Student: How does a binder cover oily side chains without stranding the charged and polar groups beside them? That is the problem at this site on a bacterial DUF7718 domain-containing protein, where strands meet a helical surface. The binder is a nanobody, and both chains are numbered sequentially, with no antibody scheme.

Target: MRTVEFRRLLDDENALRVRFGLESGQVVEFVVQLECIFENRWVAVIRYDTAHGFAHCDRLHPYEPTLKTRIETRNYNEALTVALNDLGTHWQDYRNRYERWLNQR

Starting nanobody: EVQLVESGGGLVQTGDSLRLSCAASGSGFELMTIAWFRQAPGKQRELVARVLLGNDASYADFAKVRFTISRDTAKQTVYLQMSSLRPEDTAVYYCAVLDFGKLYWGQGTQVTVSS

Tutor: Every structure and change in binding we discuss is a computer prediction, with no laboratory measurement behind it. Mutations are always in the nanobody, and each variant is compared with the baseline, the best design up to that point.

Student: What does Leu31Trp do in CDR1?

Tutor: Predicted affinity decreases. Leu31 rests against a hydrophobic patch formed by the target's Phe6, Phe20 and Leu84, while the variant has no reliable binding position. Tryptophan suits oily surfaces, but it may be too bulky here.

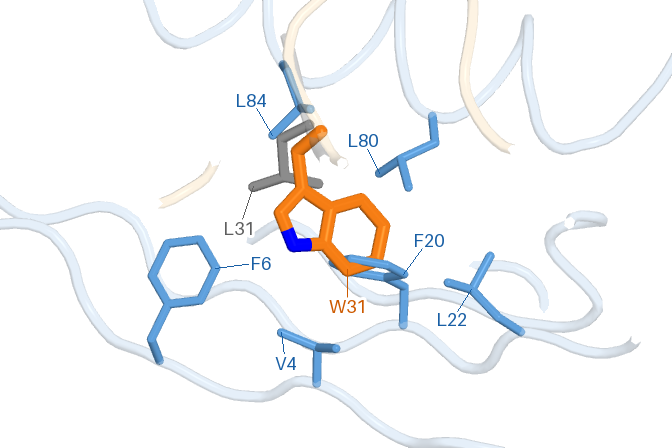
Leu31Trp, overlaid on the earlier design's pose near target Phe6, Phe20 and Leu84, with the old side chain gray, the new one orange and target residues blue. In every panel, a dashed line is a polar contact in that particular model; the text counts only contacts that most of the models share.

Student: And Thr33Asn, in the same loop?

Tutor: This variant is predicted to bind worse. Thr33 only grazes target Thr81, yet with asparagine the complex becomes uncertain. So light a contact doesn't explain the loss.

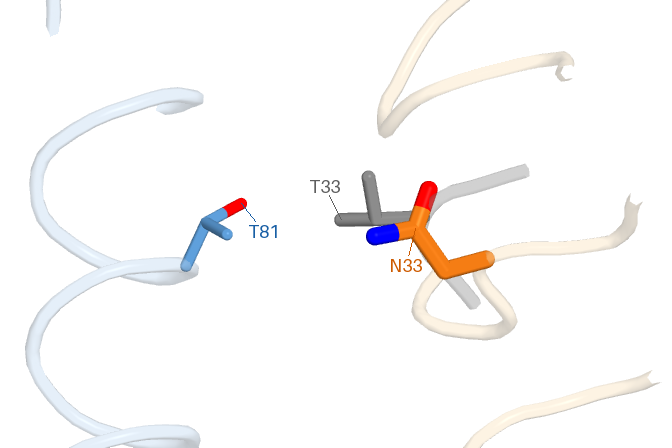
Thr33Asn beside target Thr81.

Student: What about adding a ring with Gly28Tyr?

Tutor: Predicted affinity increases. Gly28 has no consistent contact, whereas tyrosine lies against Val4 and Phe6 on a target strand. The ring probably covers nonpolar surface that glycine leaves exposed. Tyr28 joins the baseline.

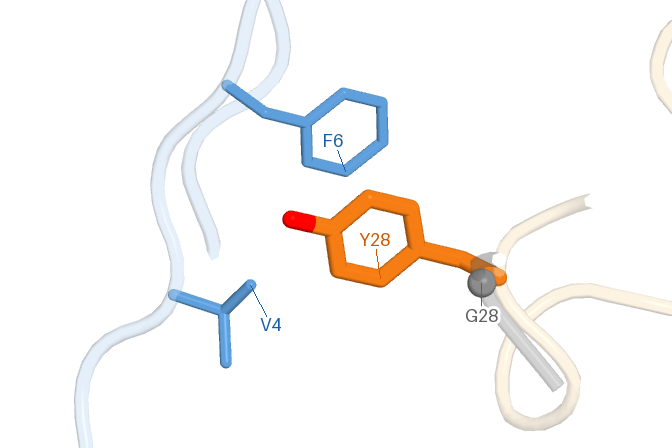
Gly28Tyr with target Val4 and Phe6.

Student: How does Ser27Gly+Leu31Ile+Phe100Leu fare?

Tutor: It is predicted to bind much better, and becomes the baseline. Ile31 keeps leucine's partners on the target. In CDR3, Leu100 retains target Arg8, Leu16 and Leu84 but gives up Phe6, and Gly27 loses serine's hydrogen bond to Arg8. Elsewhere, the binder's Asp56 gains target Asn77, while Tyr28 and Leu53 leave target Val4 and Val27, respectively. The aliphatic side chains may fit more comfortably, but no single mutation can take the credit.

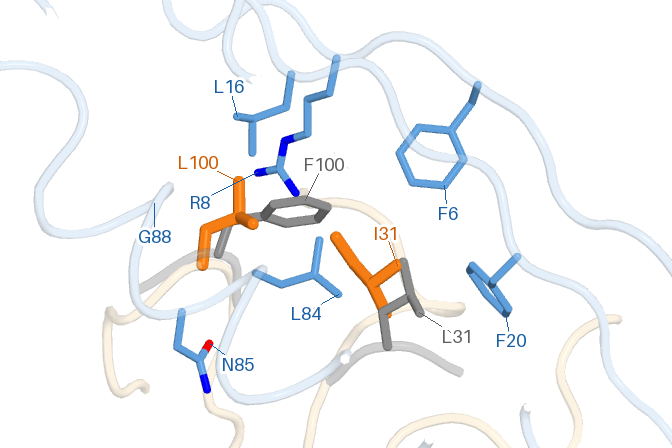
Phe100Leu and Leu31Ile among target Phe6, Arg8, Leu16, Phe20 and Leu84.

Student: What happens with Asp99Trp in CDR3?

Tutor: Predicted affinity decreases sharply. Asp99 forms a salt bridge with target Arg8. Tryptophan leans on target Phe6 instead, and neighbouring Leu100 loses target Leu16. The added nonpolar contact apparently cannot make up for the lost charge pair and altered packing.

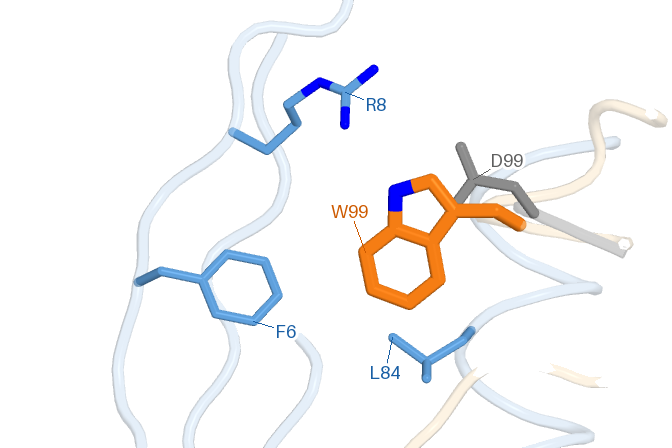
Asp99Trp near target Phe6, Arg8 and Leu84.

Student: Back in CDR1, what about Thr33Phe?

Tutor: The variant is predicted to bind much worse. The ring makes fuller contact with target Thr81 than threonine does, but the binder's Gly101 loses its backbone hydrogen bond to target Asn85. Since polar asparagine and oily phenylalanine both fall short, threonine's compact, branched shape may be what matters.

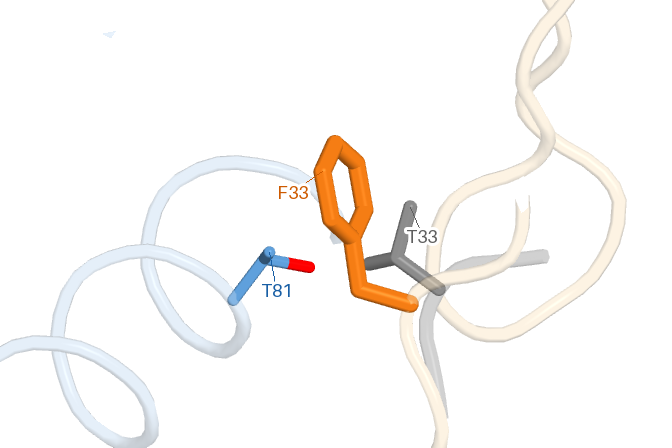
Thr33Phe next to target Thr81.

Student: What does Leu52Asp do in CDR2?

Tutor: It brings a large decrease in predicted affinity. Leu52 lies against the target's helical Glu78, while aspartate finds no lasting partner and is probably repelled by the like charge. Nearby, the binder's Asp56 loses its hydrogen bond to target Asn75 and its contact with Asn77.

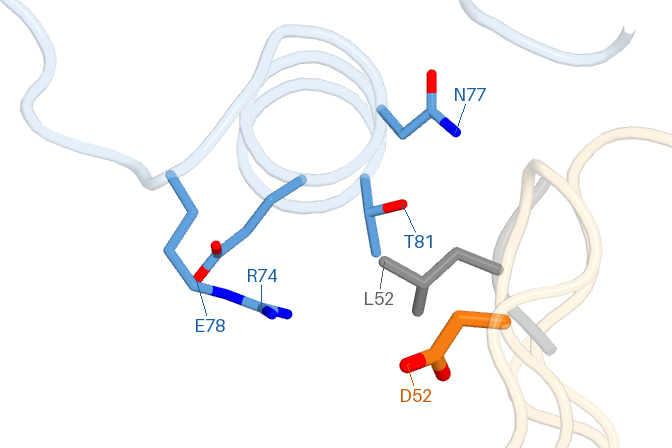
Leu52Asp with target Arg74, Asn77, Glu78 and Thr81.

Student: And Gly27Phe+Tyr28Arg+Leu100Glu?

Tutor: Predicted affinity decreases steeply, and no dependable complex emerges. In the baseline, Gly27 brushes target Arg8, Tyr28 covers Phe6, and Leu100 meets Arg8, Leu16 and Leu84. Glutamate might seem a partner for that arginine, but it would also sit beside the leucines. Putting charges on nonpolar surface is a plausible cause, though the added bulk at 27 could contribute.

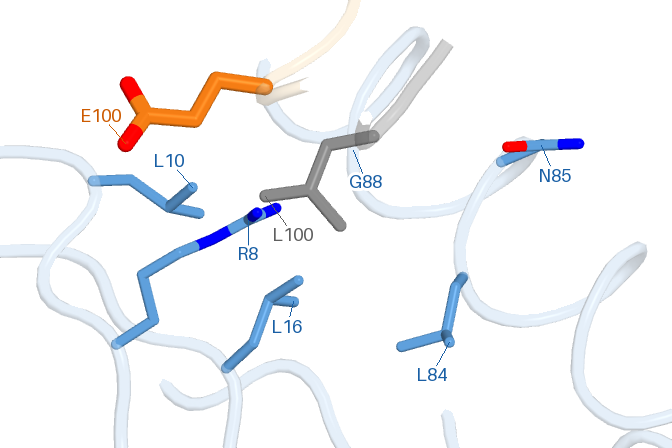
Leu100Glu near target Arg8, Leu16 and Leu84.

Student: How about Asn55Ser in CDR2?

Tutor: Predicted affinity is essentially unchanged, so the baseline keeps Asn55. Either residue hydrogen-bonds backbone to backbone with Gly25 in a target loop. Serine replaces asparagine's packing there with a further hydrogen bond, and the binder's Leu53 picks up target Thr81. The shared backbone link may explain why the swap matters so little.

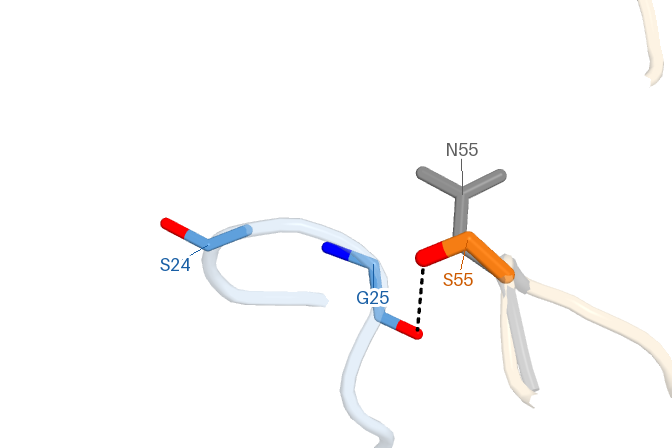
Asn55Ser beside target Ser24 and Gly25.

Student: What comes of Gly27Ser+Leu53Val?

Tutor: This pair is predicted to bind better, and both mutations enter the baseline. Leu53 touches target Leu80 and hydrogen-bonds through the backbone to Asn77. Valine keeps those contacts, adds target Phe20 and Thr81, and gains a backbone hydrogen bond to Thr81. Leu100 also reaches target Gly88. Ser27 has no stable contact, so a closer fit by the shorter valine is the likelier explanation, although the two aren't separated here.

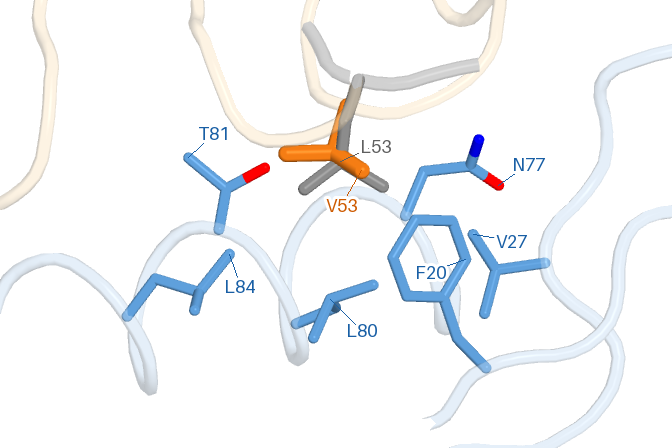
Leu53Val among target Phe20, Asn77, Leu80 and Thr81.

Student: What if two glycines change, in Gly54Arg+Gly101Leu?

Tutor: Predicted affinity decreases greatly, with no trustworthy placement of the nanobody. Gly54 in CDR2 skims target Leu22, Gly25 and Asn77, and Gly101 in CDR3 makes the backbone hydrogen bond to target Asn85. Glycine permits close approaches and unusual turns, so either replacement could crowd the interface or distort its loop.

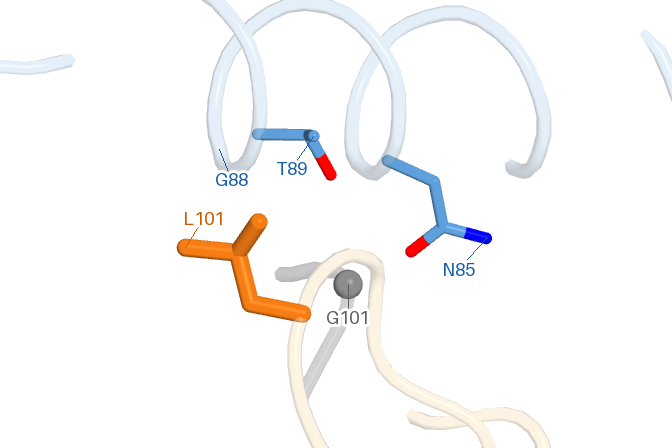
Gly101Leu, overlaid on the earlier design's pose near target Asn85, Gly88 and Thr89.

Student: And Val53Ala+Gly101Phe?

Tutor: That is predicted to bind far worse. Ala53 keeps the backbone hydrogen bonds and target Leu80 but no longer packs against Phe20 or Thr81. Phe101 touches target Leu10 and Gly88 in place of the hydrogen bond to Asn85, while Leu98 and Leu100 lose target Asn85 and Gly88, respectively. Both loops give something up, so either mutation could be responsible.

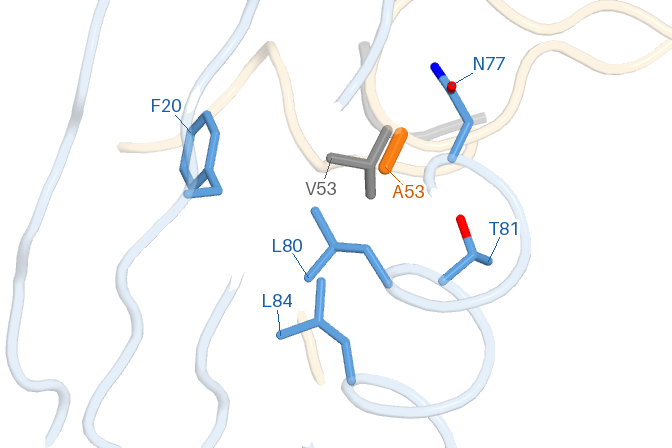
Val53Ala with target Phe20, Asn77, Leu80 and Thr81.

Student: What does Gly54Ala+Asp99Leu give?

Tutor: A decrease in predicted affinity. Ala54, like glycine, only skims the target, but neighbouring Val53 loses its backbone hydrogen bonds to target Asn77 and Thr81. Leu99 cannot form the salt bridge with target Arg8. Asp56 and Leu100 gain hydrogen bonds to target Asn77 and Asn85, respectively, apparently without compensating. The methyl group may nudge CDR2, and the missing charge may cost as well.

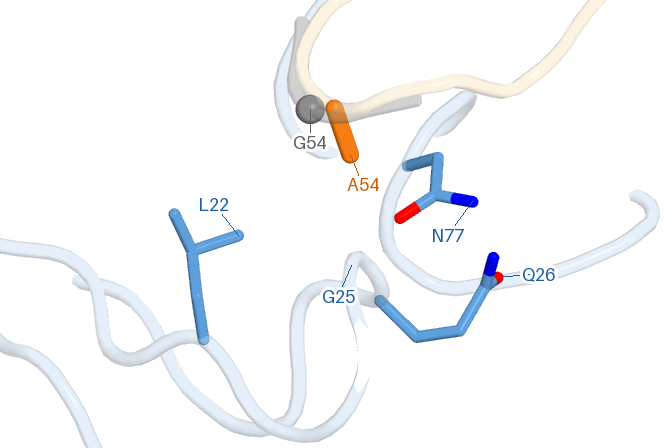
Gly54Ala near target Leu22, Gly25, Gln26 and Asn77.

Student: How does CDR1 take Tyr28Asp+Ile31Pro?

Tutor: Predicted affinity decreases markedly, and the binding position becomes unclear. In the baseline, Tyr28 lies on target Phe6 and Arg8, and Ile31 on Phe6, Phe20 and Leu84. Aspartate would swap a broad ring for a small charge, and proline restricts the backbone, so the loop may no longer cover that patch.

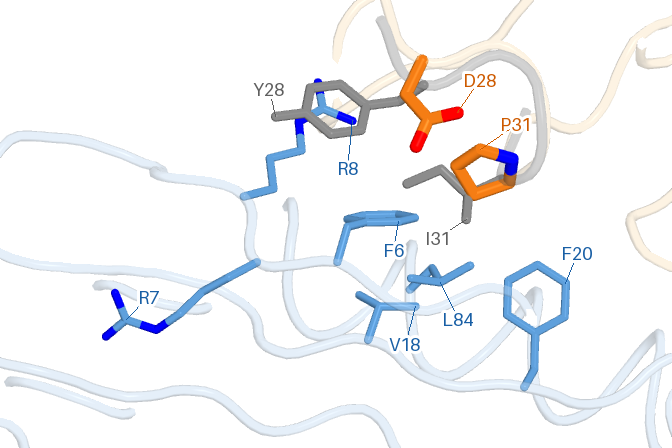
Ile31Pro and Tyr28Asp, overlaid on the earlier design's pose near target Phe6, Arg8, Phe20 and Leu84.

Student: What about Ile31Phe+Leu52Gly+Leu100Arg, across all three loops?

Tutor: It is predicted to bind much worse, again without a convincing complex. Phenylalanine may crowd the space Ile31 fills, glycine removes the side chain that meets target Glu78, and Arg100 would bring a positive charge toward target Arg8 and its neighbouring leucines. Any of these could be enough.

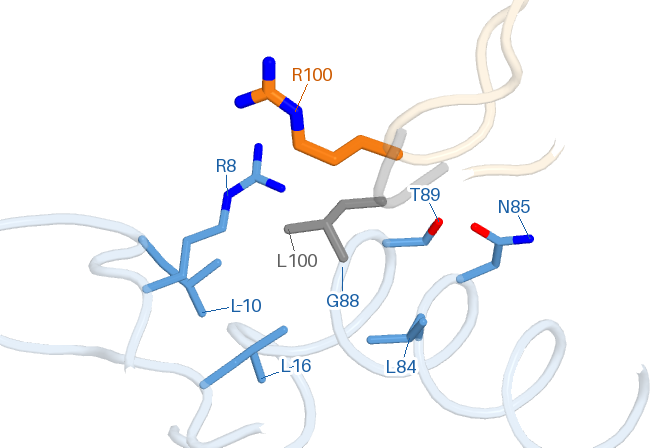
Leu100Arg, overlaid on the earlier design's pose near target Arg8, Leu16, Leu84 and Gly88.

Student: And Tyr28Asn+Val53Leu+Leu100Phe, which restores two starting residues?

Tutor: There is a large decrease in predicted affinity. Asn28 hardly reaches target Phe6 and leaves Arg8. Leu53 keeps target Phe20 and Leu80 but loses valine's packing and hydrogen bond with Thr81, while Phe100 trades target Gly88 for Phe6. This agrees with the earlier gains at these positions, without showing which matters most.

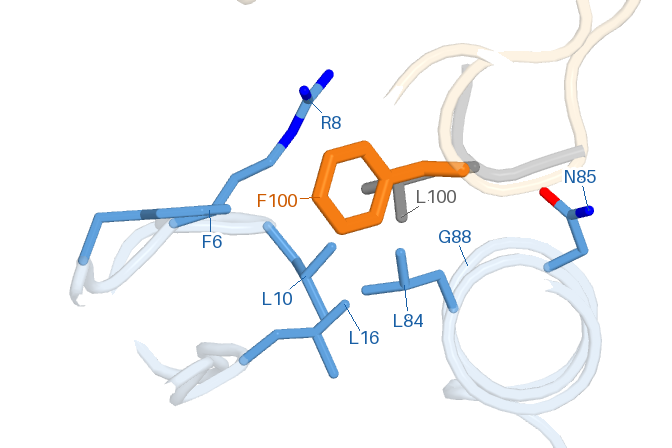
Leu100Phe among target Phe6, Arg8, Leu16 and Leu84.

Student: What does Tyr28Leu do alone?

Tutor: Predicted affinity decreases. Leucine still touches target Phe6 but not Arg8, and Leu100 loses target Gly88, although Ser27 gains a hydrogen bond to Arg8. Being hydrophobic seems insufficient at 28, where a flat ring can span both the phenylalanine and the arginine.

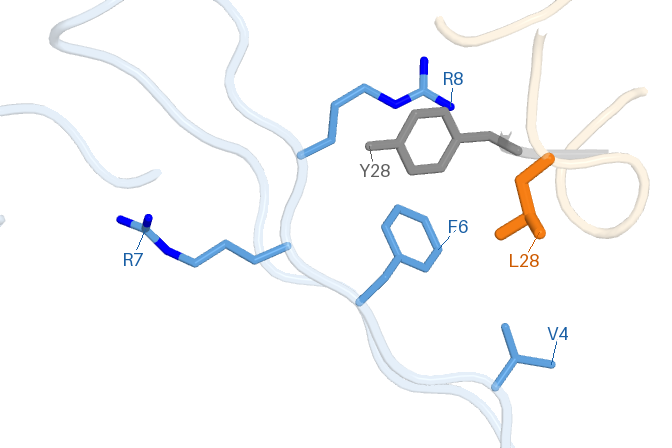
Tyr28Leu with target Val4, Phe6 and Arg8.

Student: And Val53Ala alone?

Tutor: It is predicted to bind far worse. The backbone hydrogen bonds to target Asn77 and Thr81 survive, as does the contact with Leu80, but packing against Phe20 and Thr81 disappears. Valine's methyl branches therefore seem to fill important space. This mutation could by itself account for the earlier loss alongside Gly101Phe.

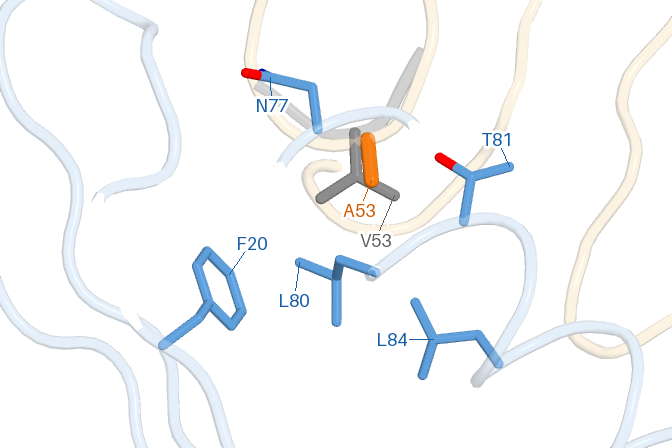
Val53Ala near target Phe20, Leu80, Thr81 and Leu84.

Student: What happens with Tyr28Leu+Ile31Leu+Asp99His?

Tutor: Predicted affinity decreases strongly, and no binding position is well supported. Tyr28Leu is already unfavorable alone, and mostly neutral histidine is a poor substitute for Asp99 opposite target Arg8. Leucine at 31 reaches the hydrophobic patch in the starting design, so its share of the loss is unclear.

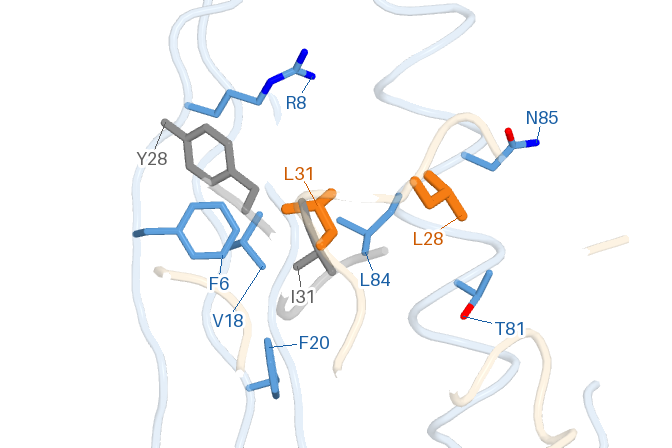
Ile31Leu and Tyr28Leu near target Phe6, Arg8, Phe20 and Leu84.

Student: Which design is best overall?

Tutor: The baseline carrying Gly28Tyr+Leu31Ile+Leu53Val+Phe100Leu, with position 27 back at its original serine. It is predicted to bind much better than the starting nanobody, and its modelled interface is confident.

Final nanobody: EVQLVESGGGLVQTGDSLRLSCAASGSYFEIMTIAWFRQAPGKQRELVARVLVGNDASYADFAKVRFTISRDTAKQTVYLQMSSLRPEDTAVYYCAVLDLGKLYWGQGTQVTVSS

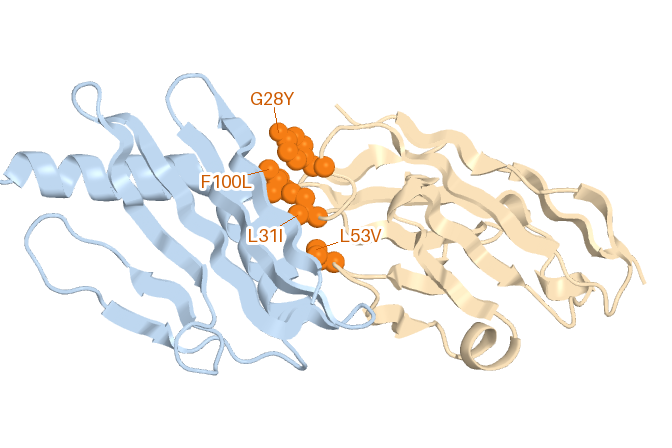
The whole final complex, with the target pale blue, the binder pale orange and side chains that differ from the start as orange spheres.

Student: So what does this target want from a binder?

Tutor: The predictions favor closely fitting, moderately sized aliphatic side chains over its oily centre: Ile31 against target Phe6, Phe20 and Leu84, Val53 against Phe20, Leu80 and Thr81, and Leu100 against Arg8, Leu16, Leu84 and Gly88. The evidence for Ile31 and Leu100 comes from combined mutations. At 28, they favor an aromatic ring across target Phe6 and Arg8.

Around that centre, they favor an acidic residue at 99 for target Arg8, leucine at 52 beside target Glu78, and threonine at 33. The binder's Glu30 and Asp56 also pair with target Arg2 and Arg74, though neither is varied. Gly54 and Gly101 seem best kept, with the backbone hydrogen bonds to target Asn77, Thr81 and Asn85, while 55 accepts asparagine or serine.

They argue against large rings at 31, 33 or 99, a negative charge at 52, and trimming 53 to alanine. Less directly, they also discourage charges at 28 or 100.